Designing an antibody against a cadherin domain of human Cadherin-19

This site on human Cadherin-19 poses a mixed chemical problem. A small hydrophobic patch lies beside a glycine-rich loop that offers mostly backbone, and beside a polar stretch where acids and bases sit close together. An antibody Fv has to cover all this while replacing the hydrogen bonds that polar groups would otherwise make with water.

Target sequence: GWVWNQFFVPEEMNTTSHHIGQLRSDLDNGNNSFQYKLLGAGAGSTFIIDERTGDIYAIQKLDREERSLYILRAQVIDIATGRAVEPESEFVIKVSDINDNEPKF

Starting design: VH: EVQLVESGGDLVKPGGSLKLSCAASGFTSDSPFSSWVRQTPDKRLEWVATIITILNRKYYPDSVKGRFTISRDNAKNTLYLQMSSLKSEDSAMYYCARLQQGKGNQLHYWGQGTLVTVSA VL: DIVMTQSPSSLTVTAGEKVTMSCTSSQSFLGDSPADNEITWYQQKPGQPPKVLIYWASRRASGVPDRFTGSGSGTDFTLTISSVQAEDLAVYYCQNLENSRYTFGGGTKLELK

Modelled complex:
């Protein structure tokens, strides 16, 4: 099954990219047999996923006043078969205030 | 003042090759996301390539995959499109474009284009 | 792959009329509200590159007059011009990004009588 479903990212980052976390299937043994994809608002333009590892990066400067919440969908595909390894799953990226951006579990 | 300037468009025969360039100036930060979009004579817009500098990811539609290669020289702030096995349907005005930071998927910055004509 | 279908392909109207054009996506991975949808509308005048009018389905880009309104969600989106002006003569395109692929609609050409 999927391991993560909610991430926090601070607004006003001054870097070209920011690692926000990892989203992957517990069936992934690290042999590069899976391909991860992001769908939904922000996918491919604001957030990108490493298709092999499931690491997620913010690639735009975020502004909580402009948009504070992103609801995205994740897919993981077996490269050899082209079939889904997990059901498509929703997850949330919340844009945090600079003073309140620490992860909470 | 921010500016994108395309160059390298030309008249070529079918099966030929071209390399397009897009010089960027006036931007205050690296663009992590750069695209080529073409406009065919019938005025349709077609996306042809995107490069995302993190992870060096490159994306293409099936119509050009295997024939076109997008690349970027970050030191020169220049985007390239290497085109090969050109066909008459590749005739178009080729634009480079960049998204506006923080405003979703919009391609806000565009050059004026460079014309590619593929004809016998 | 996602197909973006625009209708009508052209419109001829009188200045001051209200104009509505549509953009339909063949598939939706977007949320139910306009703010969650990453549909972009462009205006292109002759001899110029496209210019962003609307992003996130309903937000006006800087400097865009308030007579331009974007709406819709899911698969169906509209661009409305409440009172067409002479300077609005252009081709209008919708655009989506899904699976790292940009897809443009075929365009709606707006002409004045």

All structures and changes in binding described here are computed, and none is measured. Antibody residues carry H: for the heavy chain or L: for the light chain, target residues have no prefix, and numbering is sequential along each chain. Each step mutates the reference, the best design so far, and only mutations from a predicted gain are carried forward.

1. What does H:D30S + L:F29I + L:D36S + L:Y55K do? Result: A predicted loss. In CDR-L1, L:Ser36 gives up the aspartate's salt bridge to Arg67. Framework residue L:Lys55 turns a hydrogen bond with Glu66 into a salt bridge, but H:Lys103 switches from Glu66 to Asp63. The other two positions lose only marginal contacts.

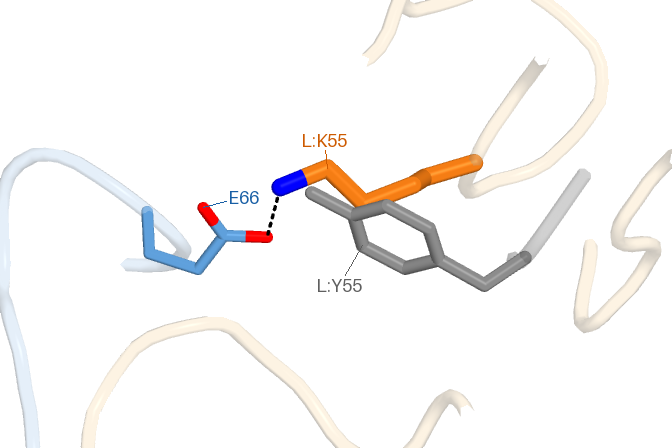
L:Y55K beside Glu66, with the old side chain gray, the new one orange and target residues blue. Dashes in these pictures mark polar contacts in a single prediction; the discussion ignores those that don't recur across predictions.

2. How does H:G102A + H:G104Y + L:R59S + L:L97F fare? Result: The predicted loss is large, and the complex cannot be modelled reliably. In the reference, both CDR-H3 glycines hydrogen-bond to Gln60 through their backbones, L:Arg59 pairs with Glu66, and L:Leu97 rests against Gly44 and Ser45. Disturbing any of these could be responsible.

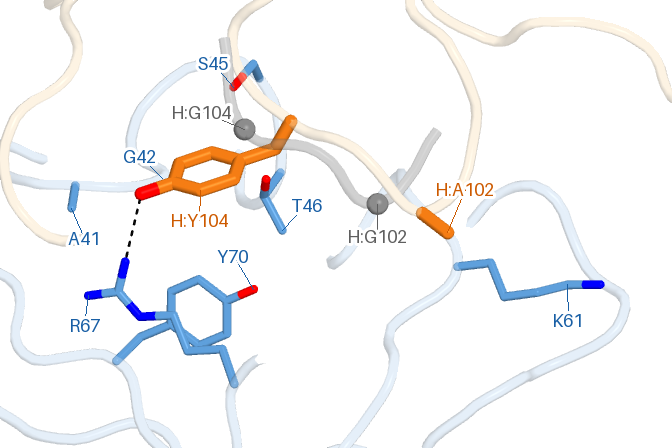
H:G104Y + H:G102A with Ser45, Thr46, Lys61 and Arg67.

3. What follows from L:D36N + L:E38Y? Result: A large predicted loss, with no dependable binding geometry. CDR-L1 loses two acids, one that pairs with Arg67 and one that hydrogen-bonds to the Gly42 backbone. Asparagine cannot form that salt bridge, and tyrosine may fit poorly against the glycine-rich loop.

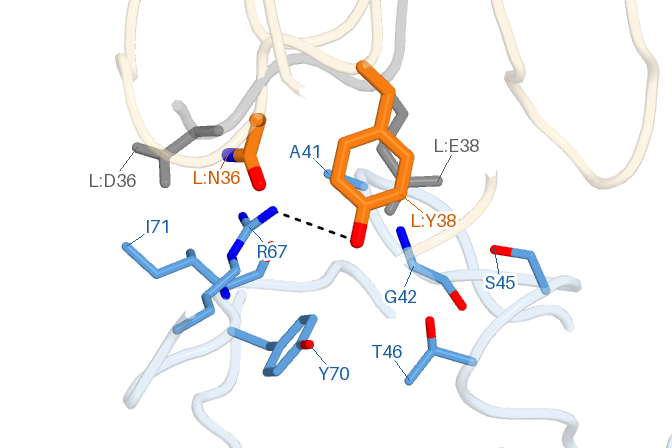
L:E38Y + L:D36N with Ala41, Gly42, Ser45 and Arg67.

4. What happens with H:R57L + L:L97K? Result: This pair brings a large predicted loss and leaves the antibody's placement uncertain. Leucine cannot keep the salt bridge from CDR-H2 to Asp50, while lysine puts a charge where CDR-L3 had nonpolar contact with Gly44 and Ser45.

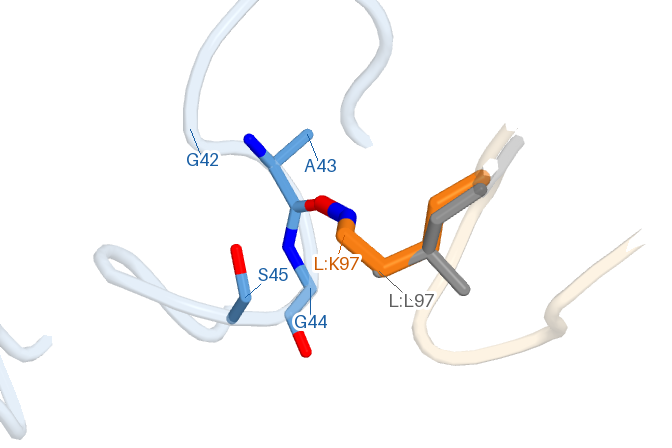
L:L97K beside Gly42, Ala43, Gly44 and Ser45.

5. How does H:L55H + H:G102T compare? Result: A large loss is predicted, with no trustworthy structure to explain it. Histidine is more polar than the leucine lying against Tyr57, and branched threonine may hinder the backbone hydrogen bond that H:Gly102 makes to Gln60.

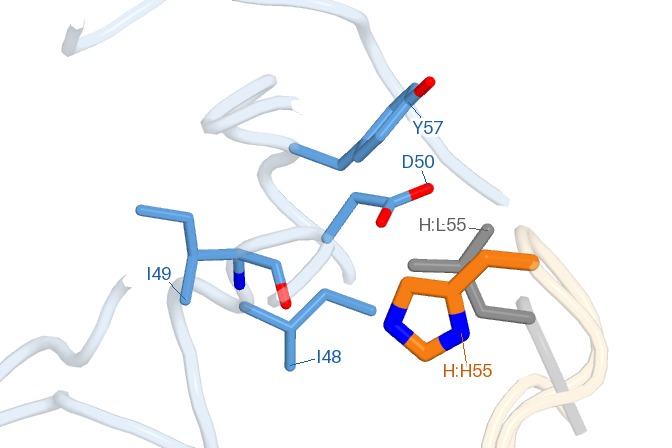
H:L55H with Ile48, Ile49, Asp50 and Tyr57.

6. What is the effect of H:G104T + L:A35E? Result: A predicted loss. L:Glu35 adds a hydrogen bond from its backbone to Arg67, but H:Thr104 and H:Gly102 no longer bond to Gln60, nor H:Gln101 to Lys61. This spread suggests that a side chain in place of H:Gly104 unsettles CDR-H3.

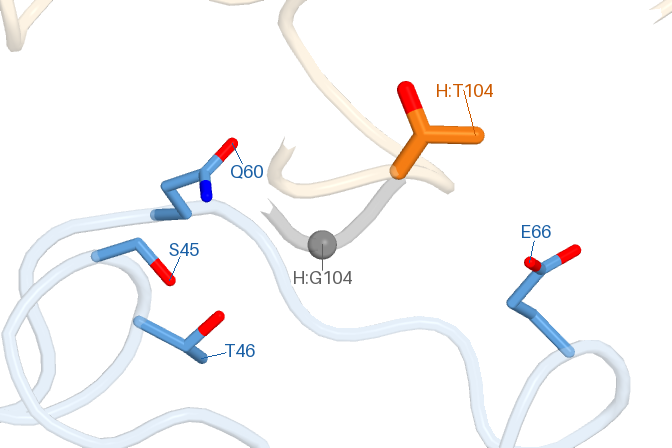
H:G104T with Ser45, Thr46, Gln60 and Glu66.

7. What does L:Y55R + L:N99Q do? Result: A predicted gain makes this the reference. L:Arg55 forms a salt bridge with Glu66 where tyrosine made a hydrogen bond. In CDR-L3, L:Asn99 only grazed the target, whereas glutamine, one carbon longer, lies against Lys37 and hydrogen-bonds to the Leu38 backbone. Either mutation may account for the gain.

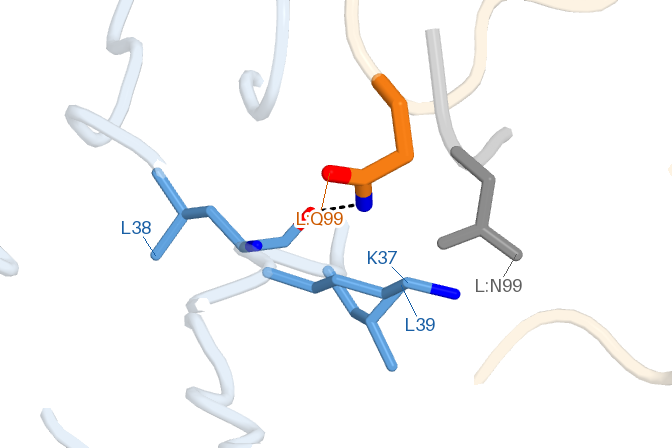
L:N99Q beside Lys37, Leu38 and Leu39.

8. How does H:Q101S + L:E38Q fare? Result: Predicted binding is essentially unchanged, so the reference stays. H:Ser101 keeps the hydrogen bond to the Lys61 backbone despite losing packing. L:Gln38 trades bonds to Gly42 and Ser45 for one to the Gly40 backbone, suggesting that a neutral polar group can serve here.

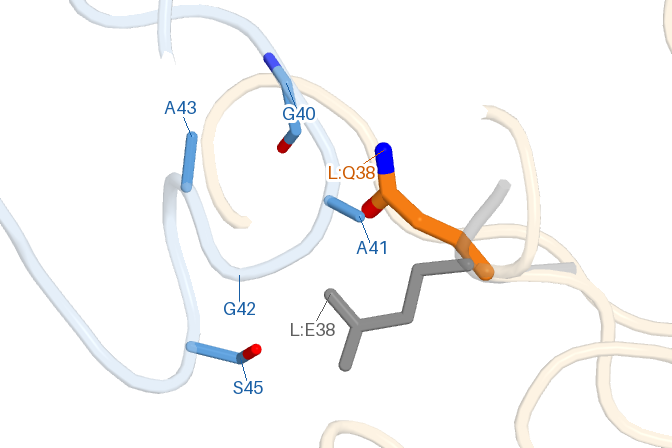
L:E38Q with Gly40, Ala41, Gly42 and Ser45.

9. What comes of H:K103S + H:N105E + L:A35E + L:Q99N? Result: A large predicted loss. H:Ser103 forfeits the lysine's salt bridges to Asp63 and Glu66, and L:Asn99 loses the glutamine's hold on Lys37 and Leu38. Neither new glutamate adds a salt bridge in return.

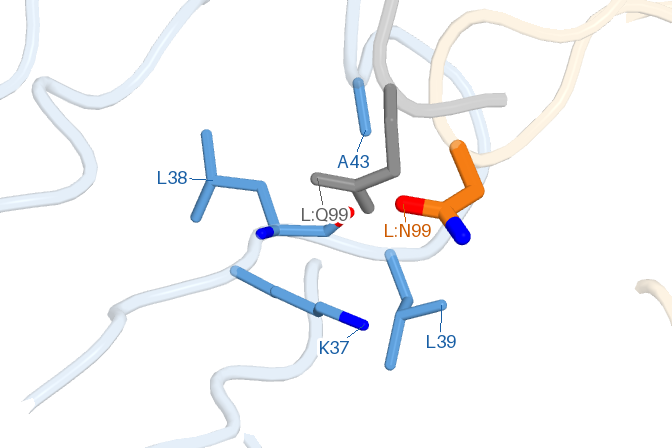
L:Q99N with Lys37, Leu38, Leu39 and Ala43.

10. What happens with H:L55V + L:L30M? Result: The prediction is about level, and neither mutation is kept. The shorter H:Val55 retains Ile48 but loses Tyr57 and Ile59, while L:Met30 makes fuller contact with Arg73. The effects may cancel, or both may be small.

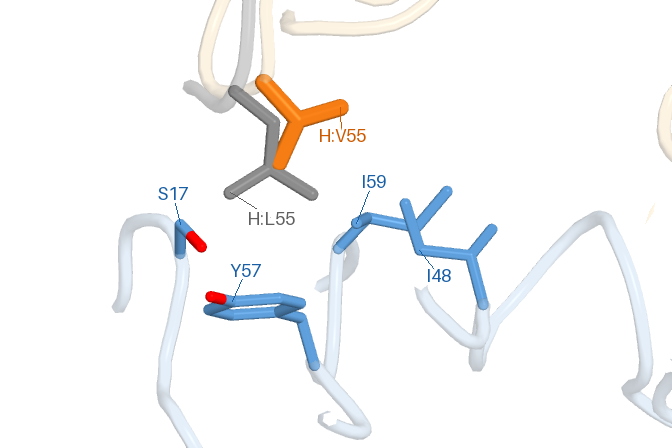
H:L55V with Ser17, Ile48, Tyr57 and Ile59.

11. How does H:Q100H + H:G102R compare? Result: It gives a predicted gain and becomes the reference. H:Arg102 forms a salt bridge with Glu12 and lies along Lys61, despite their like charges. The glycine's backbone hydrogen bond to Gln60 disappears, but H:His100 now supplies one. CDR-H3 thus reaches a new partner while still holding Gln60.

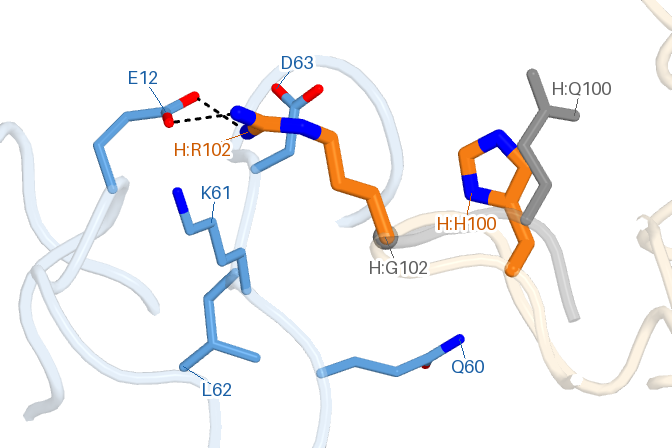
H:G102R + H:Q100H with Glu12, Gln60 and Lys61.

12. What follows from H:H100T + L:W56Y? Result: The predicted loss is large. In CDR-L2, L:Trp56 covered Ala41 and Arg67 and hydrogen-bonded to Glu66, whereas the smaller tyrosine only brushes Glu66. Backbone bonds to Gln60 also vanish at H:Thr100 and H:Gly104, so both chains may contribute.

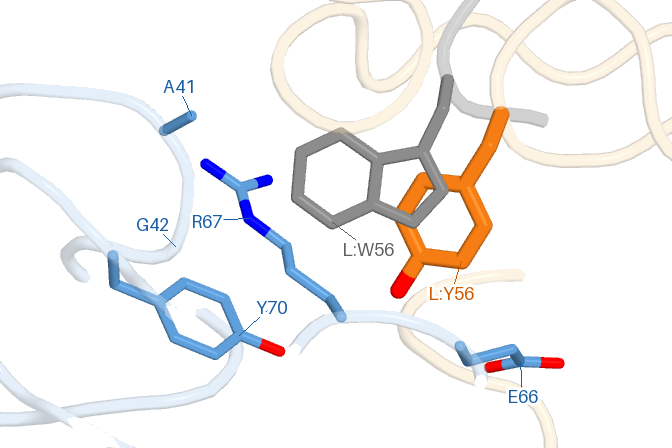
L:W56Y with Ala41, Glu66 and Arg67.

13. What is the effect of H:P32L + L:E98W? Result: A loss is predicted. H:Leu32 in CDR-H1 touches Ile59 as proline did, and L:Trp98 adds contact with Leu39. However, backbone hydrogen bonds from H:His100 to Gln60 and from L:Ala35 to Arg67 disappear, which may outweigh the added packing.

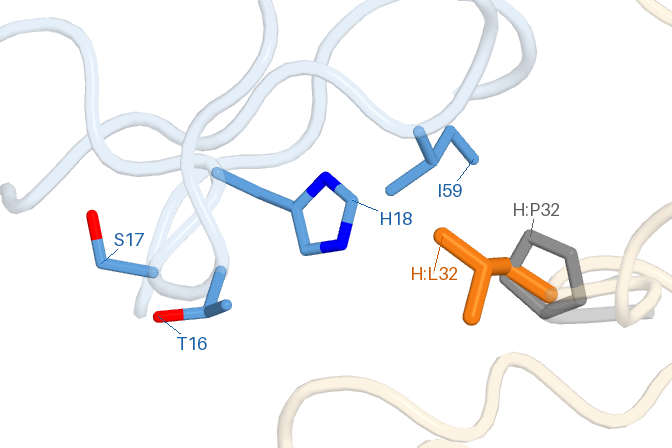
H:P32L with Thr16, Ser17, His18 and Ile59.

14. What does H:L55W + H:K103N do? Result: A large predicted loss. Tryptophan adds Ile48 and Ile49 to the leucine's contacts, and H:Asn103 still touches Glu66, though without a positive charge. CDR-H3 loses contacts with Ser45, Gln60 and Lys61, so the extra bulk, the missing charge or both may shift that loop.

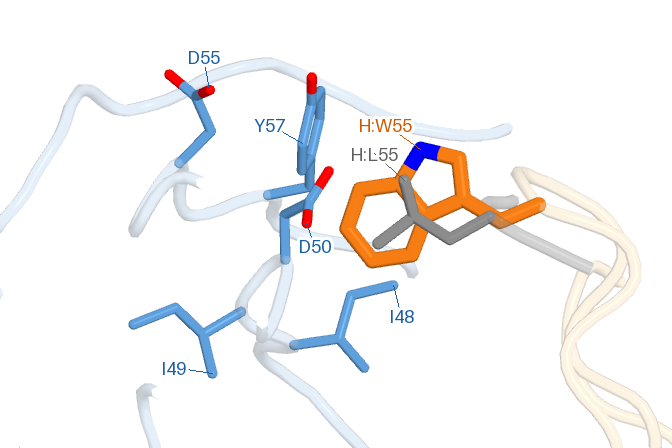
H:L55W with Ile48, Ile49, Asp50 and Tyr57.

15. How does H:L99K + H:K103L fare? Result: The swap brings a predicted loss. H:Lys99 replaces packing against Ser45 and Gln60 with hydrogen bonds, but H:Leu103 leaves Glu66. The bonds from H:Gly104 to Gln60 and L:Glu38 to Gly42 also go. Net charge is unchanged, so its placement appears to matter.

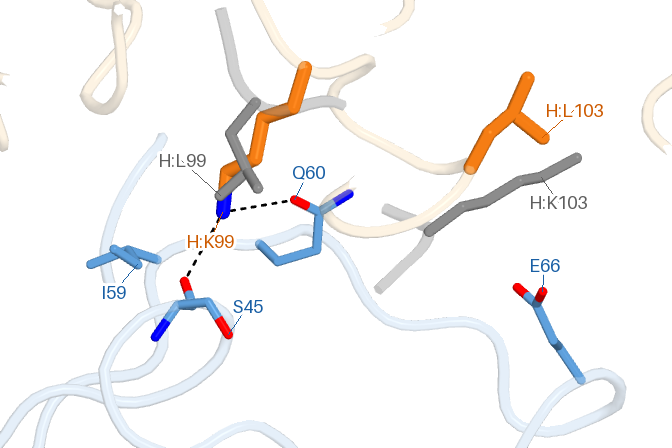
H:L99K + H:K103L with Ser45, Ile59, Gln60 and Glu66.

16. What comes of H:R102V + H:K103R + L:D36E + L:Q99N? Result: A large predicted loss, without a reliable model of the complex. Valine cannot keep the salt bridge to Glu12. The other mutations preserve chemistry but alter reach toward Glu66, Arg67 and Leu39, respectively, and their effects cannot be separated.

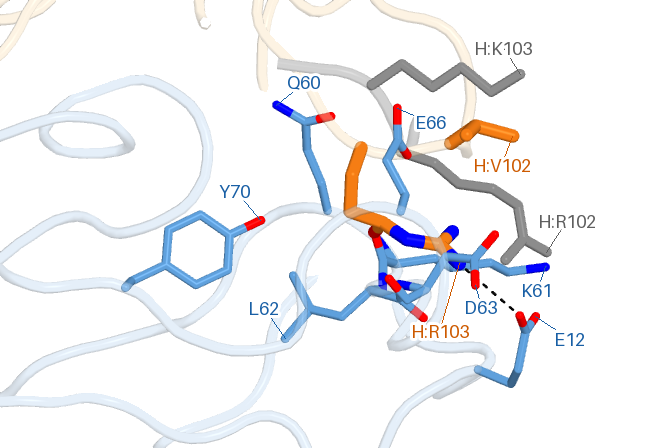
H:R102V + H:K103R with Glu12, Lys61, Asp63 and Glu66.

17. What happens with H:R57M + H:R102P? Result: The pair produces a large predicted loss. H:Met57 touches Ile48 and Asp50 but lacks the arginine's hydrogen bond to the Ile49 backbone. H:Pro102 exchanges Glu12 and Lys61 for contact with Asp63, and its rigid ring may distort the loop.

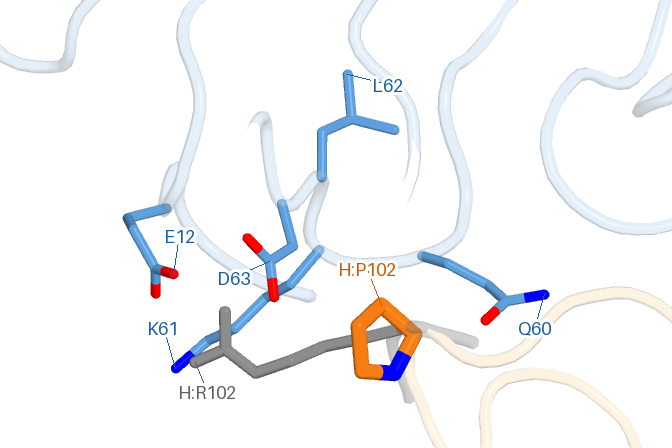
H:R102P with Glu12, Lys61 and Asp63.

18. How does H:R57Q + H:H100G + H:R102Y + L:R55Y compare? Result: A predicted gain, and all four mutations are kept. H:Gln57 hydrogen-bonds to the backbone of Glu51 as well as Ile49, and H:Gly100 keeps the backbone bond to Gln60. H:Tyr102 hydrogen-bonds to Glu12 and lies against Lys61, plausibly relieving the arginine's charge repulsion. The restored L:Tyr55 meets Glu66 with a hydrogen bond instead of a salt bridge.

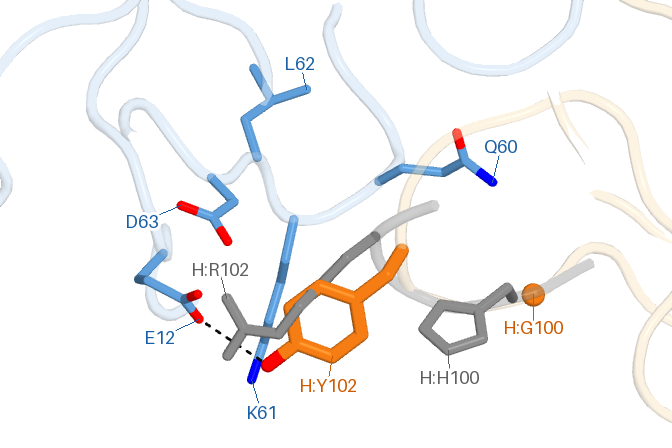
H:R102Y + H:H100G with Glu12, Gln60 and Lys61.

The best design overall comes from step 18. It differs from the start by H:R57Q + H:Q100G + H:G102Y + L:N99Q, with a large predicted gain and a confidently modelled interface.

Final design: VH: EVQLVESGGDLVKPGGSLKLSCAASGFTSDSPFSSWVRQTPDKRLEWVATIITILNQKYYPDSVKGRFTISRDNAKNTLYLQMSSLKSEDSAMYYCARLGQYKGNQLHYWGQGTLVTVSA VL: DIVMTQSPSSLTVTAGEKVTMSCTSSQSFLGDSPADNEITWYQQKPGQPPKVLIYWASRRASGVPDRFTGSGSGTDFTLTISSVQAEDLAVYYCQNLEQSRYTFGGGTKLELK

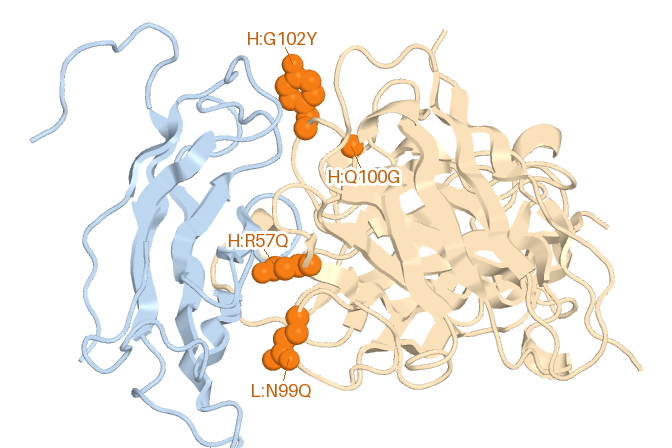
The whole final complex, with the target pale blue, the antibody pale orange and side chains that differ from the start as orange spheres.

What does this target want from a binder? Because every step combines mutations, preferences at single positions are inferences. The predictions favor a CDR-H3 whose backbone hydrogen-bonds to Gln60 and Lys61, with H:Gly104 left small and H:Lys103 facing Glu66. Every step replacing either residue gives a predicted loss. At H:102, they favor a long side chain that can bond to Glu12 and lie along Lys61, as tyrosine and arginine do. Alanine, threonine, valine and proline there appear only in large predicted losses.

In CDR-H2, the predictions favor aliphatic side chains at H:Ile52, H:Ile54 and H:Leu55 over the Ile48 and Tyr57 patch, with a hydrogen-bond donor such as H:Gln57 for the adjacent backbone. On the light chain, they favor L:Asp36 paired with Arg67, the broad ring of L:Trp56 over Glu66 and Arg67, and L:Arg59 and L:Tyr55 bonded to Glu66. Polar L:Glu38 and nonpolar L:Leu97 suit the glycine-rich loop, while L:Gln99 reaches Leu39.

The predictions disfavor removing the charged partners of Glu66 and Arg67, shrinking L:Trp56, and adding hydrophobic bulk at the expense of the backbone hydrogen bonds to Gln60.